# Antibody recognition of a putative pterin-4-alpha-carbinolamine dehydratase

The target was a putative pterin-4-alpha-carbinolamine dehydratase from Pseudomonadota: MPILLDDNALKVLKSEQTSWSFETDGRGMNIELKFDGFPSAIGFIMQVAIIADKMNHHPEWSNVYSTVKIRLTTHDAGGITDLDEALAKKIDKIALQLGAISI

The starting binder was an antibody Fv: VH: QVQLVESGPEMRKPGESLKISCKTSGYSFTNNRVAWVRQLPGKGLQWMGIIFPSDSDARYHPSVQGHVTMSTDSSLTTAYLQWSSLKASDTGIYYCARPDPSLRPNRELDSWGQGTLVTVSS VL: DIQLTQSPDSLAVSLGERATINCKSSQSLFYKPTKGSFLAWYQHKSGQPPKLLFFWASTRASGVSDRFSGSGSGTDFTLTIDNLQAEDVALYYCQHYKSIPYNFGQGTKLEIK

The site comprised target Lys34 to Asp36, the loop bearing Tyr65 and Ser66, a helix displaying Leu96, the tail from Gly99 to Ile103, and a patch around Thr18. The heavy chain made most of the polar contacts, while light-chain aromatic rings gathered around target Leu96.

Antibody residues are labelled heavy or light and numbered sequentially along each chain. All structures and effects on binding described here were computed, and none was measured. Each mutant was built from, and compared with, the current lead.

## Light CDR1 and the target helix

Light Y31F, K32H and T34I together were expected to reduce affinity sharply. Light Phe31 kept the tyrosine's contact with target Leu96 and added Lys93, while light His32 lost a marginal contact with target Glu16 and light Ile34 made none. These small changes did not explain the loss.

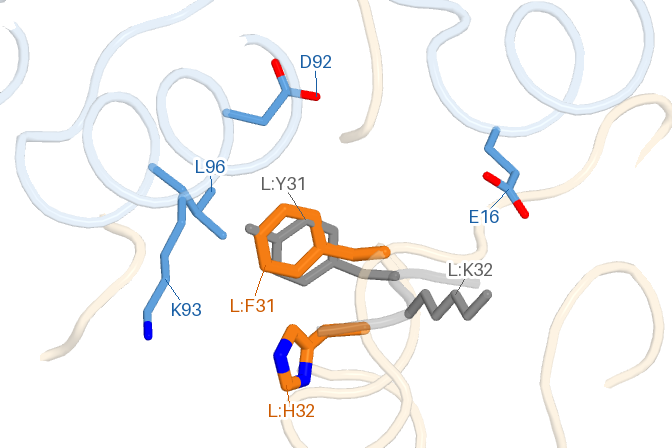
Light Y31F and K32H near target Glu16, Lys93 and Leu96, with old side chains gray, new ones orange and target residues blue. Throughout, dashed lines are the polar contacts of just the one model drawn; a bond that most other predictions lack is treated as absent in the text.

Heavy F52W and R104P with light Y31P left predicted affinity about unchanged, and the starting design was retained. Heavy Trp52 covered target Lys34, Asp36 and Ile101 but no longer Phe35. Heavy Pro104 lost the hydrogen bond to the target Gln97 backbone, and light Pro31 left target Leu96. New packing elsewhere against target Ile101 may have compensated.

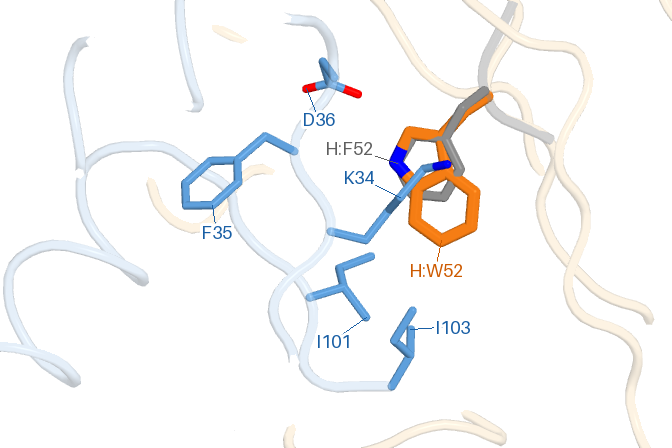
Heavy F52W beside target Lys34, Phe35, Asp36 and Ile101.

Combining light Y31F, K32H and G36K was expected to enhance affinity, and this mutant became the current lead. Light Phe31 lay against target Asp92 and Leu96, light His32 settled against target Glu16, and light Pro33 and Thr34 reached target Lys93. Light Lys36 had no stable contact. Since the first mutant shared the other two substitutions, introducing this lysine or retaining light Thr34 probably seated the loop better.

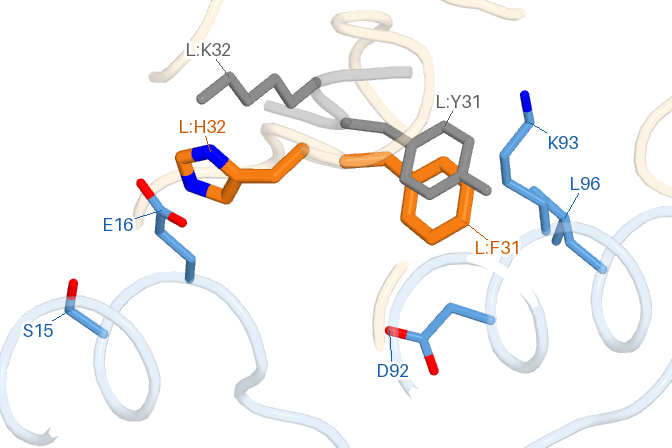
Light Y31F and K32H with target Glu16, Asp92, Lys93 and Leu96.

## The charged patch at target Lys34 and Asp36

For heavy R33P, R59N and R107V, a large reduction in affinity was predicted. Heavy Pro33 lost the salt bridge to target Asp36 and the hydrogen bond to the Gly99 backbone, neither of which proline can form. The antibody adopted a different pose, with heavy Asn59 and Val107 meeting the target helix instead of the tail.

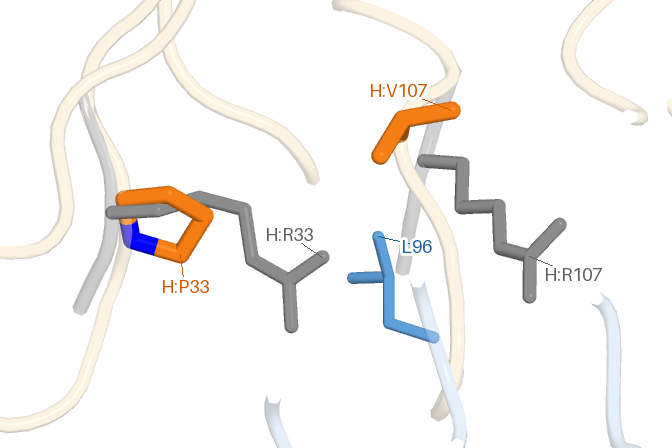
Heavy R33P and R107V near target Leu96, with the old binder superimposed on the new pose.

Heavy D55Y and D57Y with light Y102M were expected to reduce affinity greatly, and no reliable complex emerged. Both aspartates had paired with target Lys34, whereas light Tyr102 had only grazed target Ile101, so the loss of negative charge was a plausible cause.

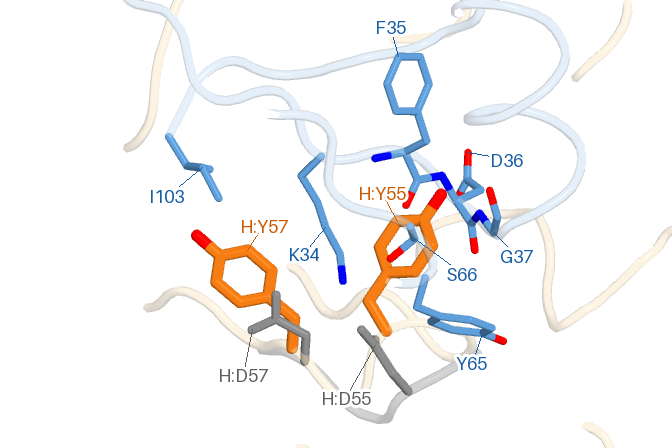
Heavy D55Y and D57Y overlaid on the lead's pose near target Lys34, Tyr65 and Ser66.

With heavy R33S and D55W plus light H32N, predicted affinity fell steeply and the binding mode was uncertain. The original heavy residues had formed salt bridges with target Asp36 and Lys34, respectively, which neutral replacements could not reproduce.

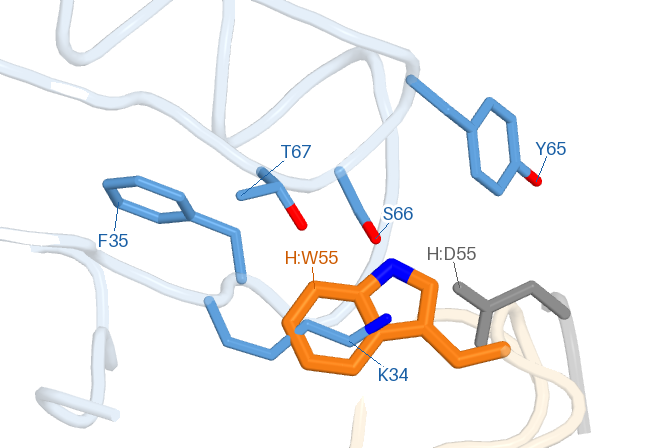
Heavy D55W overlaid on the lead's pose beside target Lys34, Tyr65 and Ser66.

## Target Leu96, Gly99 and Asp36

Heavy N32S with light T34I and F38W was expected to enhance affinity, and all three were carried forward. Light Ile34 exchanged threonine's contact with target Lys93 for Leu96, against which light Trp38 placed a larger ring. Heavy Arg104 gained a hydrogen bond to that leucine's backbone, although heavy Arg33 lost its backbone bond to target Asp36. Better burial of the leucine may have helped, but light T34I had also appeared in an unfavorable combination.

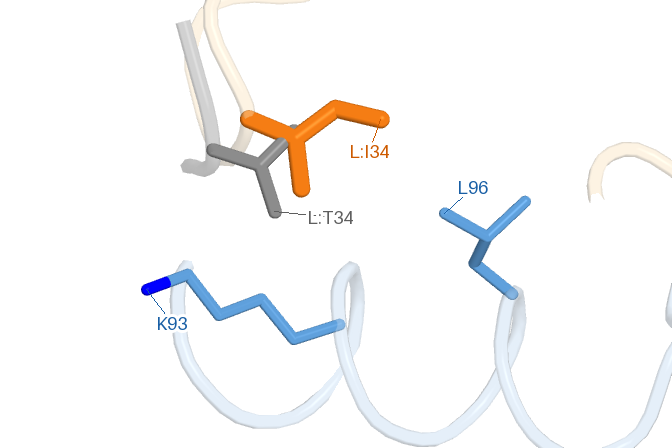
Light T34I beside target Lys93 and Leu96.

A much lower affinity was predicted for heavy N31G and R33F with light I100S. Heavy Phe33 rested on target Ile101 but gave up the salt bridge to Asp36, while the other two positions remained peripheral. Nonpolar packing apparently could not replace the charge pair.

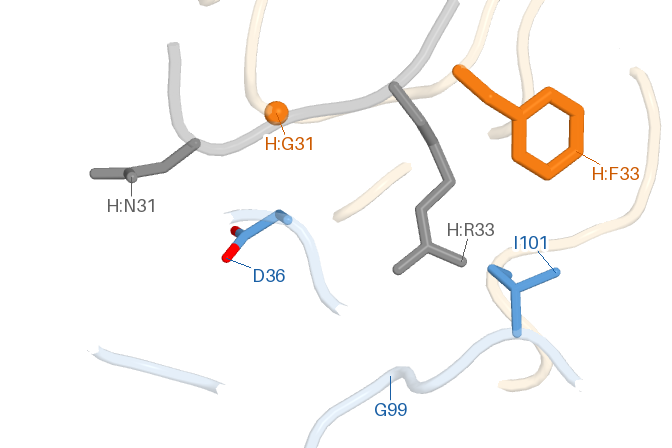
Heavy R33F and N31G with target Asp36, Gly99 and Ile101.

Heavy R59E and R104N with light K98N were expected to reduce affinity severely, and the antibody could not be placed with confidence. Heavy Arg59 had contacted target Ile103, heavy Arg104 had bonded to the target helix backbone, and light Lys98 to target Thr18. The shorter replacements may have fallen out of reach.

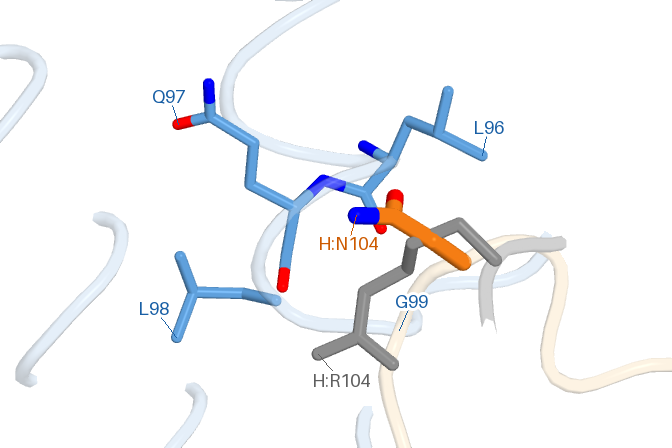
Heavy R104N overlaid on the lead's pose near target Leu96, Gln97 and Gly99.

Pairing heavy R33K with light F30L enhanced predicted affinity and gave the new current lead. Heavy Lys33 preserved the salt bridge to target Asp36 but released the Gly99 backbone, which bonded to heavy Asn106 instead. Light Leu30 made no lasting contact, and light Ile34 eased away from target Leu96. The slimmer cation may have let heavy CDR3 approach, although neither substitution was tested alone.

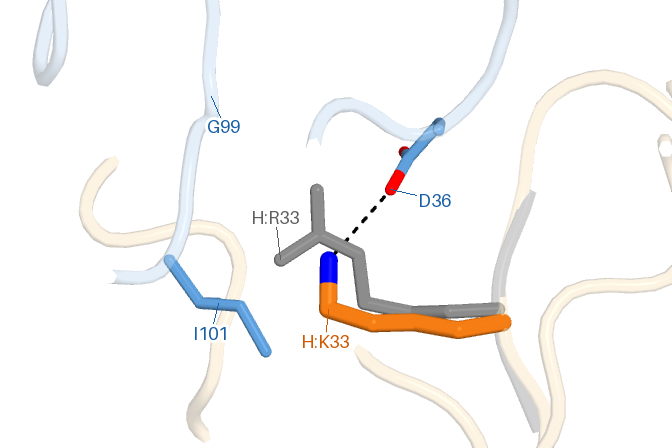
Heavy R33K with target Asp36, Gly99 and Ile101.

## Heavy CDR2 and CDR3

Heavy F52Y and R104T with light W38F were expected to reduce affinity substantially. Both aromatic replacements kept their partners, but heavy Thr104 lost the hydrogen bonds to the target Leu96 and Gln97 backbone, and heavy Asn106 left target Gly99. Arginine probably suited this position because it can reach the free carbonyls at a helix end.

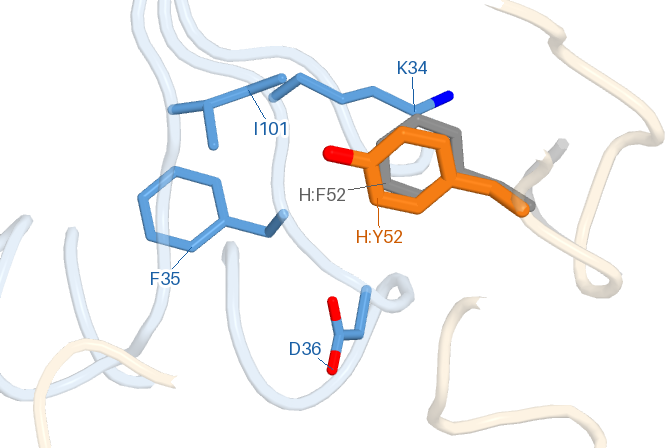
Heavy F52Y against target Lys34, Phe35, Asp36 and Ile101.

Heavy S32N, K33F and R104P produced a large predicted loss of affinity. Heavy Phe33 again traded the target Asp36 salt bridge for contact with Ile101, and heavy Pro104, unable to donate hydrogen bonds, merely brushed target Leu96. Heavy Phe52 also lost part of its packing.

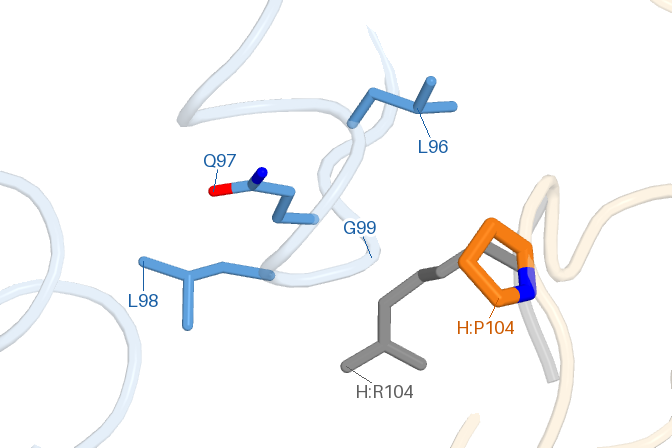
Heavy R104P beside target Leu96, Gln97 and Gly99.

Introducing heavy F52V and P105V with light P33S was expected to reduce affinity greatly, and left no dependable pose. Heavy Phe52 had spanned target Lys34, Phe35, Asp36 and Ile101, while light Pro33 had rested on target Asp92 and Lys93. Valine and serine plausibly filled these spaces poorly.

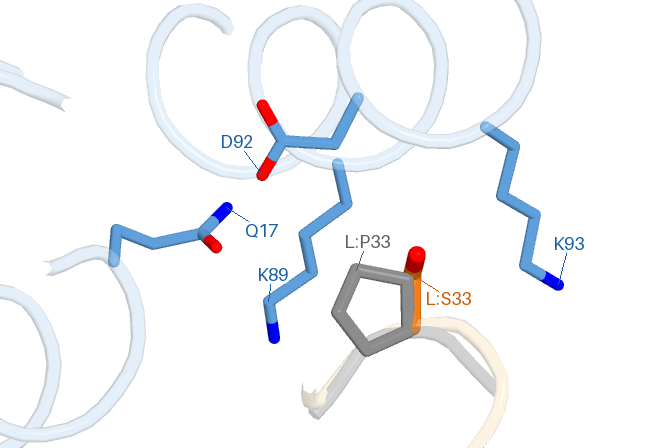
Light P33S overlaid on the lead's pose near target Asp92 and Lys93.

For heavy F52P and N106R with light F31N, modelled affinity dropped far below that of the current lead, with no convincing complex. Two packing rings were removed, along with the asparagine that had bonded to target Asp36 and Gly99, so their contributions could not be separated.

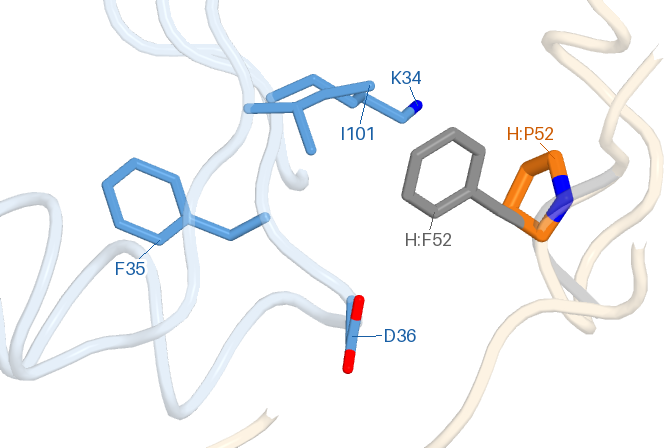
Heavy F52P overlaid on the lead's pose among target Lys34, Phe35, Asp36 and Ile101.

Heavy F52H and D57G were expected to reduce affinity strongly, and the orientation remained unresolved. Both original side chains had lain against target Lys34. A smaller, more polar ring and a missing carboxylate presumably complemented that lysine less well.

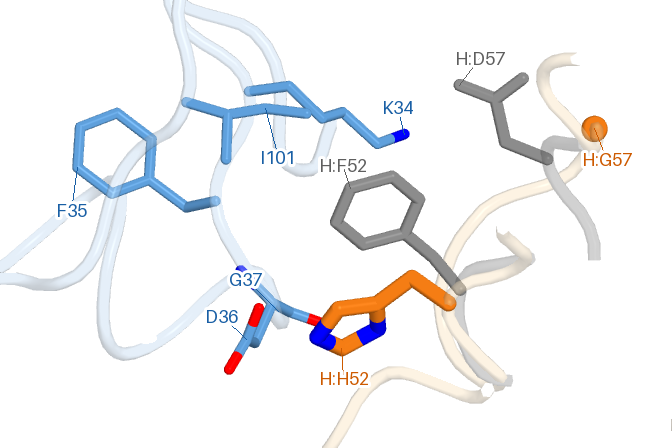
Heavy F52H and D57G overlaid on the lead's pose near target Lys34, Asp36 and Ile101.

## Heavy CDR1 and CDR2

The mutant carrying heavy S32Y and D57N had far lower predicted affinity and no well-defined pose. Asparagine resembles aspartate in size but cannot form its salt bridge to target Lys34. Alternatively, tyrosine may have crowded a position where serine had only skimmed target Asp36.

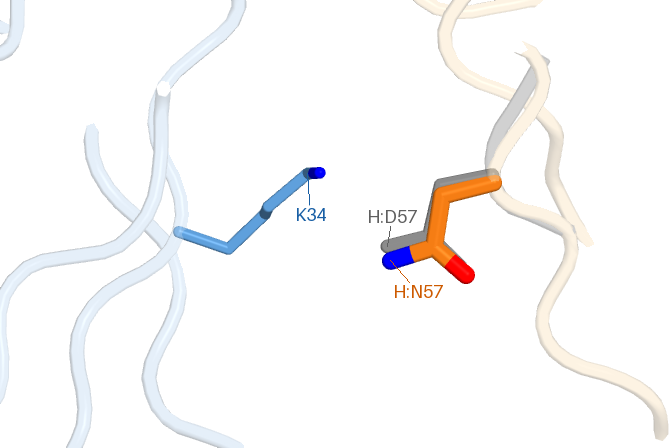
Heavy D57N overlaid on the lead's pose beside target Lys34.

Heavy N31Y and D57E with light F31Y were expected to reduce affinity, though less severely. Heavy Glu57 retained the salt bridge to target Lys34, heavy Tyr31 reached target Gly37 and Pro39, and light Tyr31 bonded to the target Asp92 backbone. These gains may have been outweighed by lost packing of heavy Phe52 against target Asp36 and light Pro33 against target Asp92.

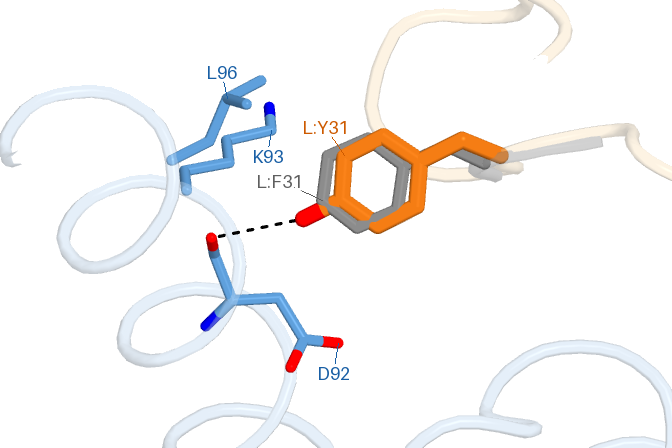
Light F31Y with target Asp92, Lys93 and Leu96.

A large reduction in predicted affinity followed heavy N31S and F52V with light I34T. Heavy Val52 still touched target Lys34 and Asp36 but missed Phe35 and Ile101, and heavy Ser54 and Asp55 lost contact with target Tyr65. The other substituted positions were marginal, suggesting that the phenyl ring had helped seat heavy CDR2.

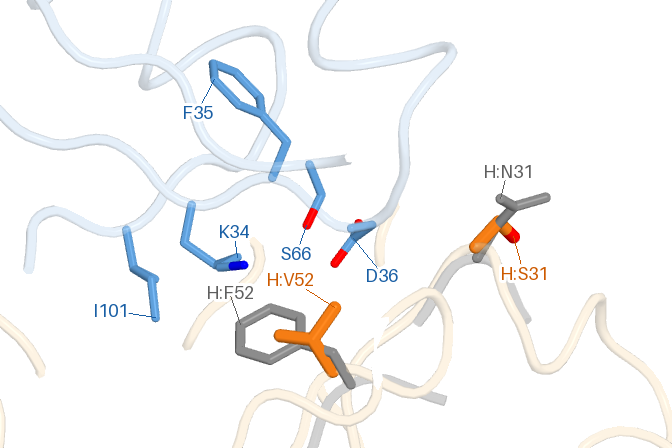
Heavy F52V and N31S near target Lys34, Phe35, Asp36 and Ile101.

## The interface as a whole

The best design combined heavy N32S and R33K with light F30L, Y31F, K32H, T34I, G36K and F38W. Its interface was modelled with confidence, and its predicted affinity far exceeded that of the starting antibody.

Its sequence was: VH: QVQLVESGPEMRKPGESLKISCKTSGYSFTNSKVAWVRQLPGKGLQWMGIIFPSDSDARYHPSVQGHVTMSTDSSLTTAYLQWSSLKASDTGIYYCARPDPSLRPNRELDSWGQGTLVTVSS VL: DIQLTQSPDSLAVSLGERATINCKSSQSLLFHPIKKSWLAWYQHKSGQPPKLLFFWASTRASGVSDRFSGSGSGTDFTLTIDNLQAEDVALYYCQHYKSIPYNFGQGTKLEIK

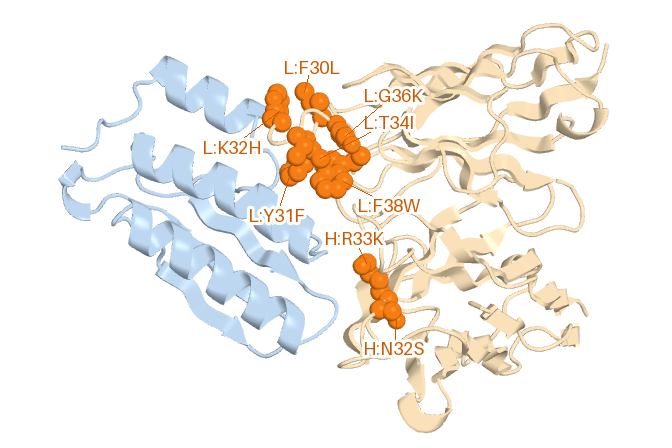
The whole final complex, with the target pale blue, the binder pale orange and side chains differing from the start as orange spheres.

The predictions favored matched charges around an aromatic center: heavy Asp55 and Asp57 facing target Lys34, a cation at heavy position 33 (lysine in the best design) facing target Asp36, and heavy Phe52 spanning that segment and target Ile101. At the helix end and tail, they favored hydrogen bonds from heavy Arg104, Asn106 and Arg107 to the target backbone. Around target Leu96, they favored the rings of light Phe31, Trp38 and Trp56, with light Pro33 packed on the same helix.

Because substitutions were always combined, these preferences remain inferences. The predictions argued against neutralizing the salt bridges, shrinking heavy Phe52 or shortening heavy Arg104. A mutant with tryptophan and proline at those two positions only broke even, and new contacts elsewhere seldom repaid the loss of central ones.